# Residue replacements in a nanobody against YggL

The target was the 50S ribosome-binding protein YggL from Bowmanella denitrificans.

Target sequence: MIKTTFHNKSRRLRKKLHLGEFAQCGVDILLHLSDAQEQTDSAFFAQWDSWVQNQALCYTSSNVQGTLHITLFSDADRPGLTEVYTQCGLWLHTQPLVSQVKVGAPYDIYYDARPFSPAGAD

Starting nanobody, numbered sequentially along the chain: EVQLQASGGGLVQAGGSLRLSCAASRSLSRILQVGWYRQAPGKQRELVASIMFNGRTNYPDSVKGRFAISRDNAENTVYLQMNSLKPEDTAVYYCNTQNGRGRDFWGQGTQVTVSS

Here is the predicted structure of the unmutated complex.
Amino acid sequence: MIKTTFHNKSRRLRKKLHLGEFAQCGVDILLHLSDAQEQTDSAFFAQWDSWVQNQALCYTSSNVQGTLHITLFSDADRPGLTEVYTQCGLWLHTQPLVSQVKVGAPYDIYYDARPFSPAGAD
Amino acid sequence: EVQLQASGGGLVQAGGSLRLSCAASRSLSRILQVGWYRQAPGKQRELVASIMFNGRTNYPDSVKGRFAISRDNAENTVYLQMNSLKPEDTAVYYCNTQNGRGRDFWGQGTQVTVSS
């Protein structure tokens, strides 16, 4: 986690810049759907959206040649997030439509280096 | 609510270049990811480039090294530079934004046609 010189910034500025108590930690997830057809993608996202909503999390995703690149995070830091991200990986392994899962280590989504390779599809 | 306007399409010969623009009606500072997608007749829509709030980009192999996505926060605009265009790149191109709360916003498409 980045601990930089932010002790002299206002609460409003710390919130705008996602510093200190407003830092956001998340995980990157790479996964494959076993049949990358439109109907299969819809069924997965129905389950995924429900799971994410039940955990009060946020995400972005992109599908690059059948590999889903997801960034999963909370908009508010809270205790137990590391355990929730671990449970996400376990839950994904139980999903019949998911054929491969790689979950990165938690990181500050604004300031830390990405855990997976940059630029382009894997 | 974000409104997106994609522009810059047109007809170009193989080997040529085009730059697509996607202008957002609101600041992109609240937008976690912007993507460019394309759809050719009879094919599924596919991602061609994405850029996240922290600068991370993704490209499929079919365009890697030829296409470059960038964002201009001062203009609330995202660009797709397309170089070394091929007839296979002919498609309608769409931009998309994600705010992290499960909502996607899509722009109107812009036609790109690459002649041999």

All structures and binding outcomes described here were predicted by computation, and none was measured.

1. The first round replaced two nanobody residues, Q to I at position 33 in CDR1 and M to F at position 52 in CDR2. The starting design, which served as the baseline, had no reliable pose from which to read their contacts. The variant underperformed in silico. It also lacked a reliable pose, leaving the decline unexplained.

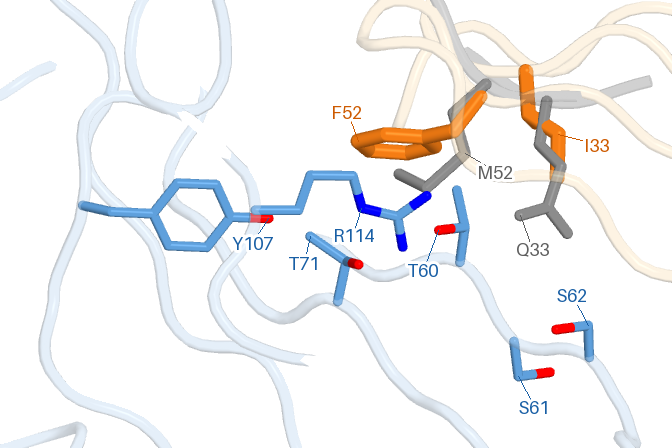
Q to I at position 33 and M to F at position 52 near target T60, S62 and T71, with old side chains gray, new ones orange and target residues blue. Dashes in these pictures mark polar contacts in a single prediction; the description keeps to bonds found in a majority of the models.

2. The replacements were Y to N at position 59 in CDR2 and G to L at position 100 in CDR3, again with no known contacts beforehand. The predicted effect was negative. No dependable complex emerged to suggest why, and the baseline stayed unchanged.

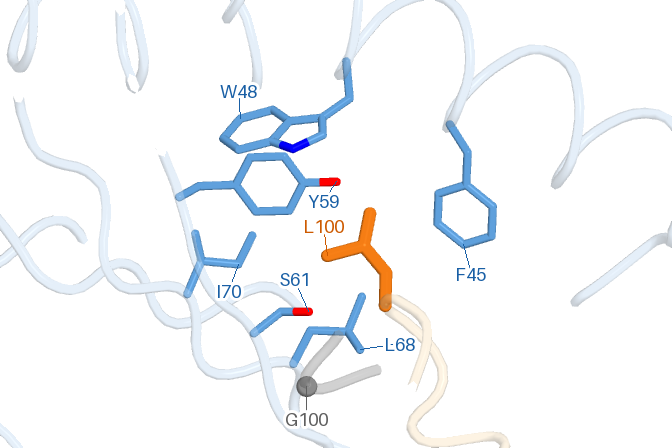
G to L at position 100 near target F45, W48 and Y59, with the old binder overlaid on the new pose.

3. Two CDR2 residues with no established contacts were changed, F to L at position 53 and N to L at position 58. The variant was a far better predicted binder and became the baseline. A well-defined pose appeared, with binder L53 against target Y110 and binder L58 against target H69. Leucine plausibly offered these rings a well-fitting nonpolar surface, although neither replacement could be credited alone.

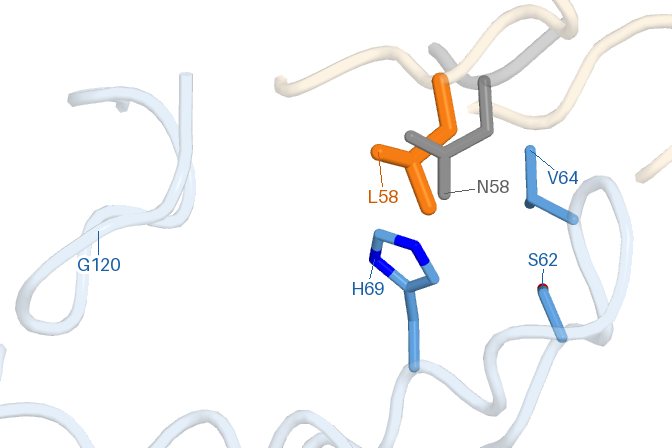
N to L at position 58 near target S62, V64 and H69.

4. This round combined Q to E at position 33 with S to Q at position 50 in CDR2. Binder Q33 had hydrogen-bonded to target T60, S62 and the S61 backbone, while binder S50 only grazed target S62. The pair was predicted to weaken binding greatly, and the pose became uncertain. Glutamate lacks glutamine's hydrogen-bond donor, and a longer residue at position 50 may have crowded the same target strand.

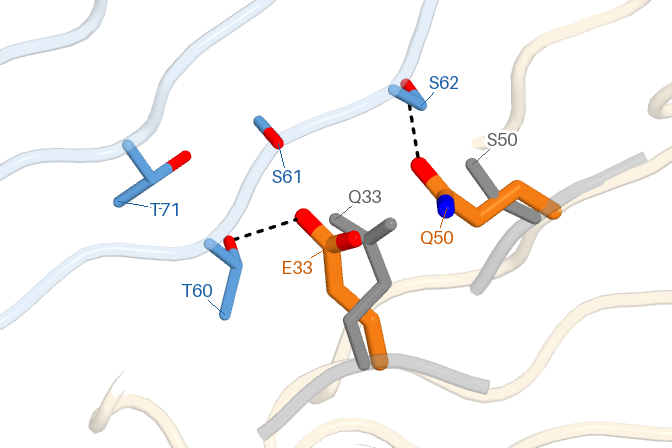
Q to E at position 33 and S to Q at position 50 near target T60, S61 and S62.

5. Next came S to R at position 50 and Q to F at position 98 in CDR3. Binder S50 had brushed target S62, and binder Q98 had rested on target T60 while hydrogen-bonding to the S61 backbone. The variant underperformed badly in silico and could not be placed reliably. Phenylalanine's side chain cannot make that bond, and arginine may have been too bulky.

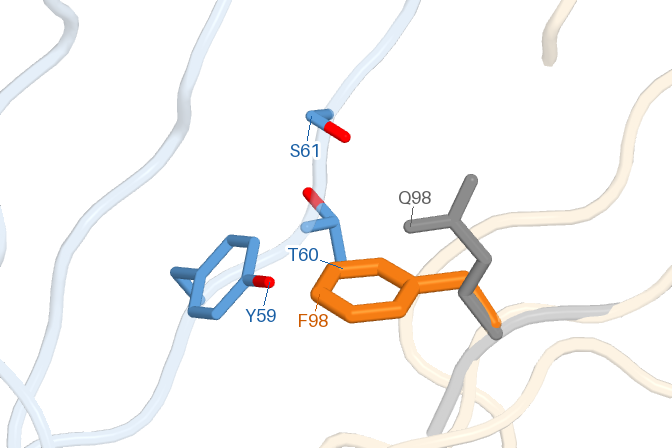
Q to F at position 98, overlaid on the earlier pose, near target Y59, T60 and S61.

6. In CDR2, R to L at position 56 accompanied Y to H at position 59. Binder R56 had formed a salt bridge with target D28, hydrogen-bonded to T71 and Y107, and touched P115; binder Y59 had skimmed target V64. The result was a poorer predicted binder. In a shifted pose, binder L56 met target R114, binder H59 and T57 hydrogen-bonded to target D122, and H59 paired backbones with target G120. These gains apparently did not repay the loss of arginine's polar network.

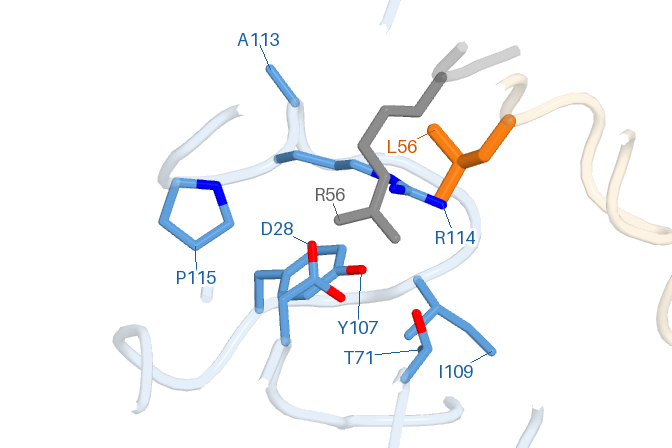
R to L at position 56 near target D28, Y107 and R114.

7. The round paired L to F at position 32 in CDR1 with M to T at position 52. Binder L32 had lain against target T60 and F73, and binder M52 against target T71. The predicted effect was strongly negative, with no trustworthy pose. Short, polar threonine may have covered the target's strands poorly, though this round alone could not separate the two changes.

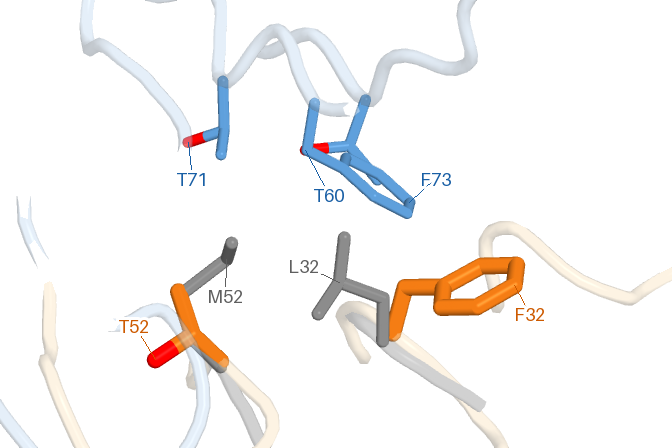
L to F at position 32 and M to T at position 52, overlaid on the earlier pose, near target T60, T71 and F73.

8. The CDR2 replacements were N to H at position 54 and Y to H at position 59. Binder N54 had hydrogen-bonded to the target backbone at I109 and D112, whereas binder Y59 scarcely reached target V64. The variant was a much poorer predicted binder and had no settled pose. A histidine ring may have been unable to reproduce the small amide's fit against that target loop.

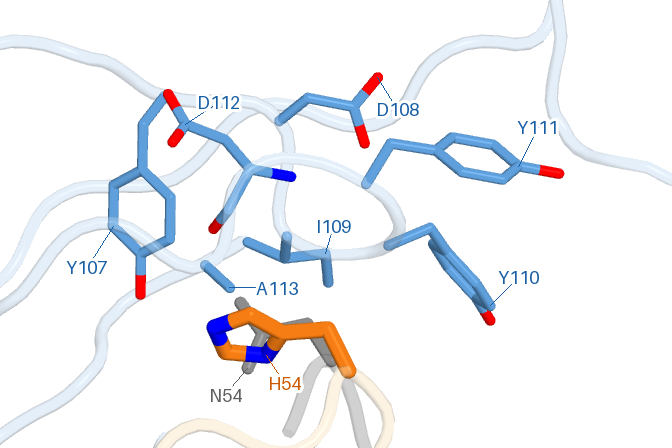
N to H at position 54, overlaid on the earlier pose, near target I109, Y110 and D112.

9. Here S to I at position 50 was joined by R to N at position 101 in CDR3. Binder S50 had lightly touched target S62, while binder R101 had contacted target C58 and formed a salt bridge with D75. Binding was predicted to weaken sharply. The pose moved, with binder I50 against target S62, binder Q33 no longer bonded to that serine, and binder N101 only grazing target Y59. Both the lost charge pair and crowding near Q33 could have contributed.

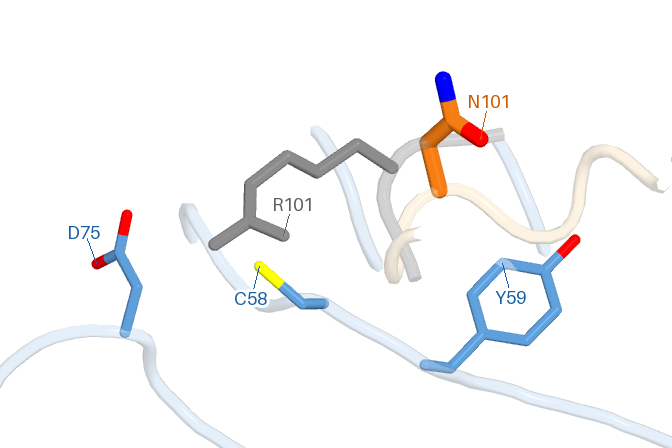
R to N at position 101 near target C58, Y59 and D75.

10. The round paired L to F at position 32 with M to F at position 52. Binder L32 had touched target T60 and F73, and binder M52 target T71. The variant outperformed the baseline in silico and took its place. Binder F32 contacted target T60, T71, F73 and I109, suggesting a benefit from broader packing, although binder Q33 lost its bond to the target S61 backbone. This design differed from that of round 7 only at position 52, so phenylalanine was clearly preferred to threonine there. The faint contacts of binder F52 with target T60 and T71 did not explain that gap.

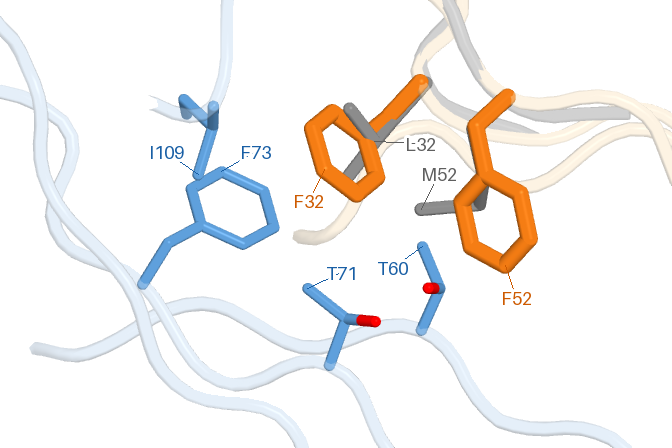
L to F at position 32 and M to F at position 52 near target T60, T71, F73 and I109.

11. CDR3 received Q to H at position 98 and N to M at position 99. Binder Q98 had engaged target T60 and the S61 backbone, and binder N99 had just reached target F73. The variant underperformed by a wide margin in silico. The nanobody shifted, putting its H98 on target R114 and its M99 marginally against target Y110, while binder Q33, N54 and R56 lost contacts. The original residues may therefore have helped to align the other loops.

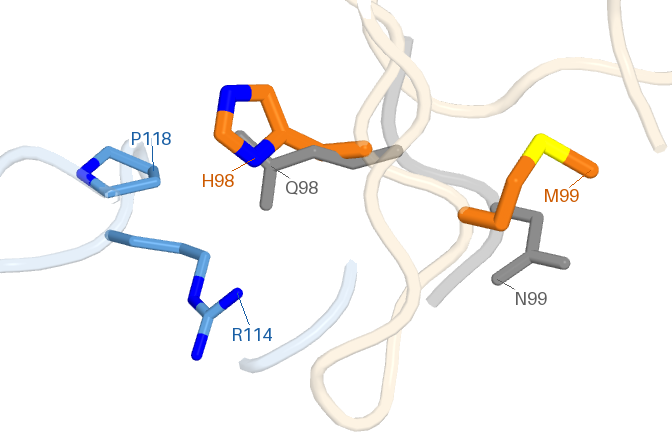
Q to H at position 98 and N to M at position 99 near target R114 and P118, with the old binder overlaid on the new pose.

12. Two glutamines were replaced, Q to I at position 33 and Q to E at position 98. Binder Q33 had hydrogen-bonded to target T60 and S62, and binder Q98 to the target S61 backbone. The predicted effect was large and negative, and no reliable pose remained. Neither new side chain normally donates a hydrogen bond, which probably mattered against this polar strand.

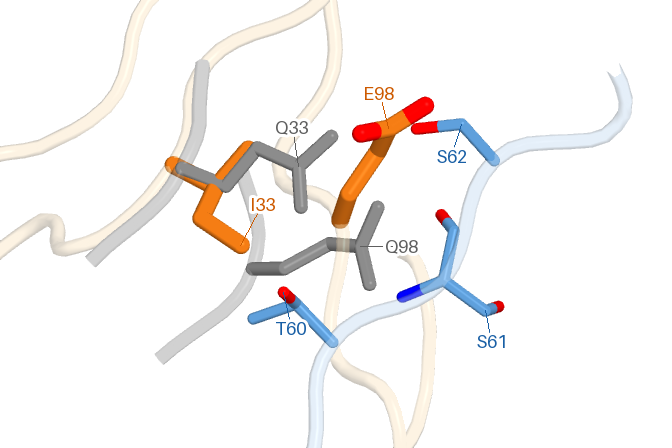
Q to I at position 33 and Q to E at position 98, overlaid on the earlier pose, near target T60, S61 and S62.

13. This round tested Q to S at position 33 with R to N at position 56. Binder Q33 had bonded to target T60 and S62; binder R56 had paired with target D28, bonded to Y107 and lain along A113 to F116. A far poorer predicted binder resulted, its placement unresolved. Both new residues were polar but perhaps too short, and asparagine lacked the charge for a salt bridge.

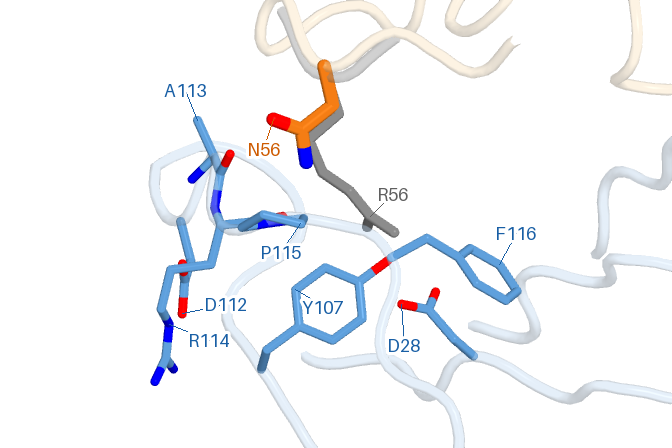
R to N at position 56, overlaid on the earlier pose, near target D28, Y107 and F116.

14. The replacements Q to N at position 33 and Q to L at position 98 altered the residues bonded to target T60, S61 and S62. They were predicted to weaken binding severely and gave no credible pose. Asparagine kept the amide but may have lacked the reach, while leucine offered no side-chain hydrogen bond.

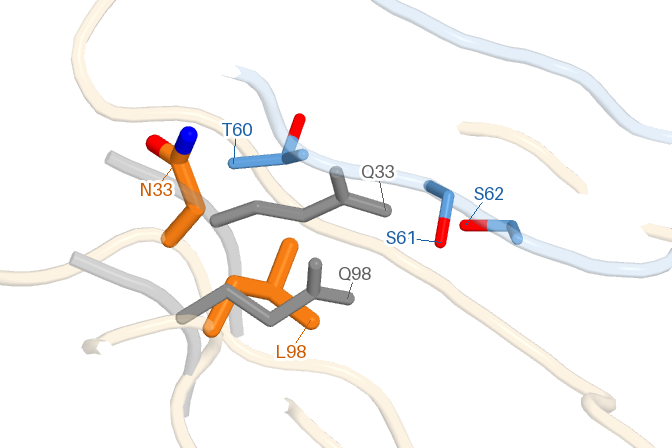
Q to N at position 33 and Q to L at position 98, overlaid on the earlier pose, near target T60, S61 and S62.

15. Next, L to Q at position 58 was combined with Q to L at position 98. Binder L58 had sat against target V64 and H69, and binder Q98 had engaged target T60 and the S61 backbone. The variant fell far below the baseline in silico, without a defined pose. The exchange probably mismatched both sites, putting an amide at a packing contact and a hydrocarbon at a hydrogen bond.

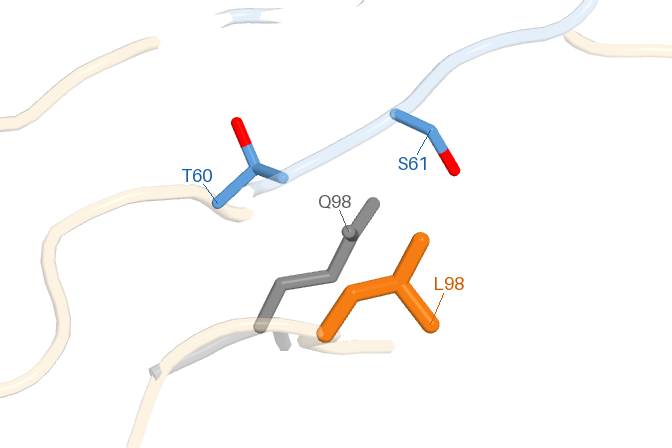
Q to L at position 98, overlaid on the earlier pose, near target T60 and S61.

16. The replacements were V to S at position 34 in CDR1 and L to V at position 53. Binder V34 had made no consistent target contact, and binder L53 had rested on target Y110. The predicted effect was positive, and both were carried forward. Binder S34 likewise had no steady partner, but binder V53 met target I109 as well as Y110. Binder F52 settled against target T71 and I109, and binder Q33 regained its bond to the target S61 backbone. In exchange, binder F32 left target T60 and T71, and binder D61 lost a backbone hydrogen bond with target Q65. Compact valine may have let CDR2 sit closer, though an indirect effect of the serine was also possible.

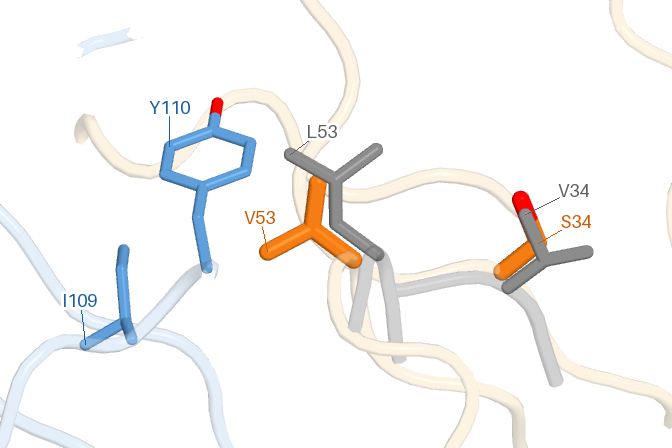
V to S at position 34 and L to V at position 53, with target I109 and Y110.

17. This round introduced F to Y at position 32 and V to S at position 53. Binder F32 had contacted target F73 and I109, and binder V53 target I109 and Y110. The variant was a much poorer predicted binder. Binder Y32 kept target F73 and hydrogen-bonded to Q24, but binder S53 only brushed target Y110, and binder P60 left target Q65. Neither new residue reached target I109, suggesting that the added bond could not replace hydrophobic packing.

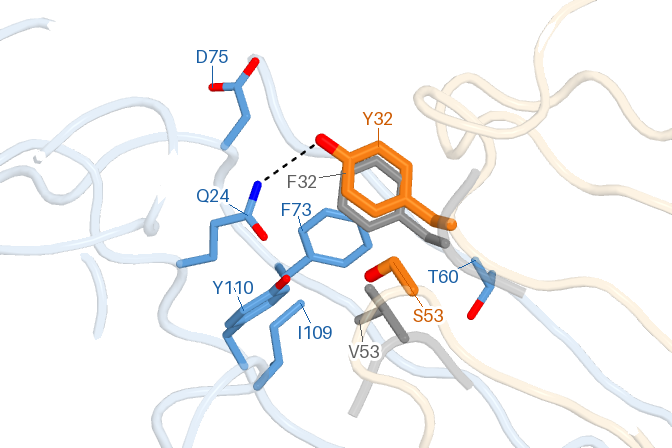
F to Y at position 32 and V to S at position 53 near target Q24, F73, I109 and Y110.

18. Here F to Y at position 52 accompanied G to I at position 100. Binder F52 had covered target T60, T71 and I109, and binder G100 had shared a backbone hydrogen bond with target Y59. Binding was predicted to weaken greatly, and the pose was no longer dependable. The added hydroxyl may have lacked room, or isoleucine may have prevented a loop shape that glycine allowed.

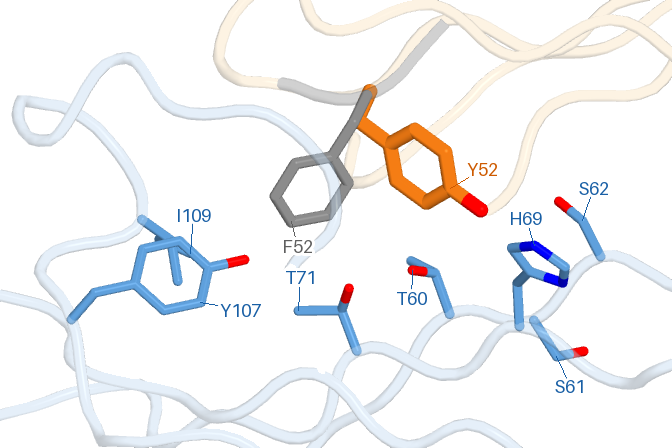
F to Y at position 52, overlaid on the earlier pose, near target T60, T71 and I109.

19. The round combined V to W at position 53 with Q to Y at position 98. Binder V53 had touched target I109 and Y110, and binder Q98 target T60 and the S61 backbone. The variant underperformed heavily in silico and had no clear placement. The large rings may have overfilled either site, and the glutamine's bonding amide was gone.

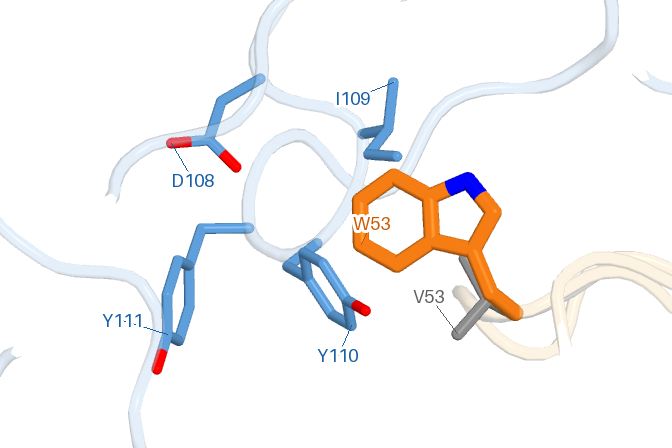
V to W at position 53, overlaid on the earlier pose, near target I109 and Y110.

The best design was that of round 16, a far better predicted binder than the start, with a confidently modelled interface. It differed from the starting nanobody in carrying F32, S34, F52, V53 and L58.

Final sequence: EVQLQASGGGLVQAGGSLRLSCAASRSLSRIFQSGWYRQAPGKQRELVASIFVNGRTLYPDSVKGRFAISRDNAENTVYLQMNSLKPEDTAVYYCNTQNGRGRDFWGQGTQVTVSS

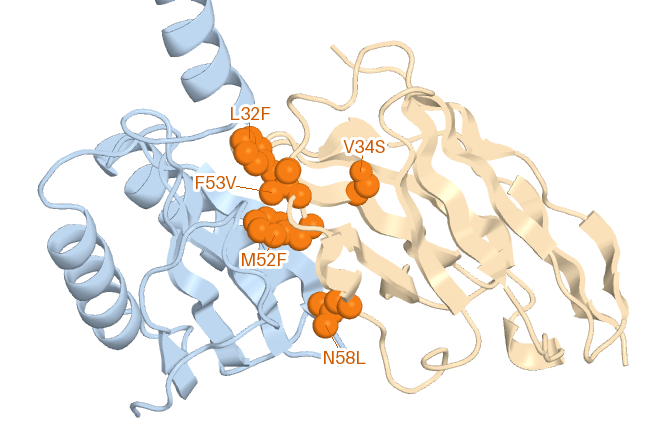
The final complex, with the target pale blue, the binder pale orange and side chains that differ from the start as orange spheres.

The predictions favored a binder that combined precise polar contacts with fitted nonpolar packing. Glutamines at binder positions 33 and 98 bonded to the target strand from T60 to S62, glycine at 100 paired backbones with target Y59, and arginine at 56 met target D28. Phenylalanines at binder positions 32 and 52 together covered target T60, T71, F73 and I109, while valine at 53 suited target I109 and Y110, and leucine at 58 suited target V64 and H69. Binder S50, N54 and R101 also appeared worth keeping. Although paired replacements left most individual effects uncertain, the predictions argued against replacing the glutamine at 33 or 98, removing the charge at 56 or 101, adding bulk at 50 or 100, placing a large aromatic at 53, or making the packing positions more polar.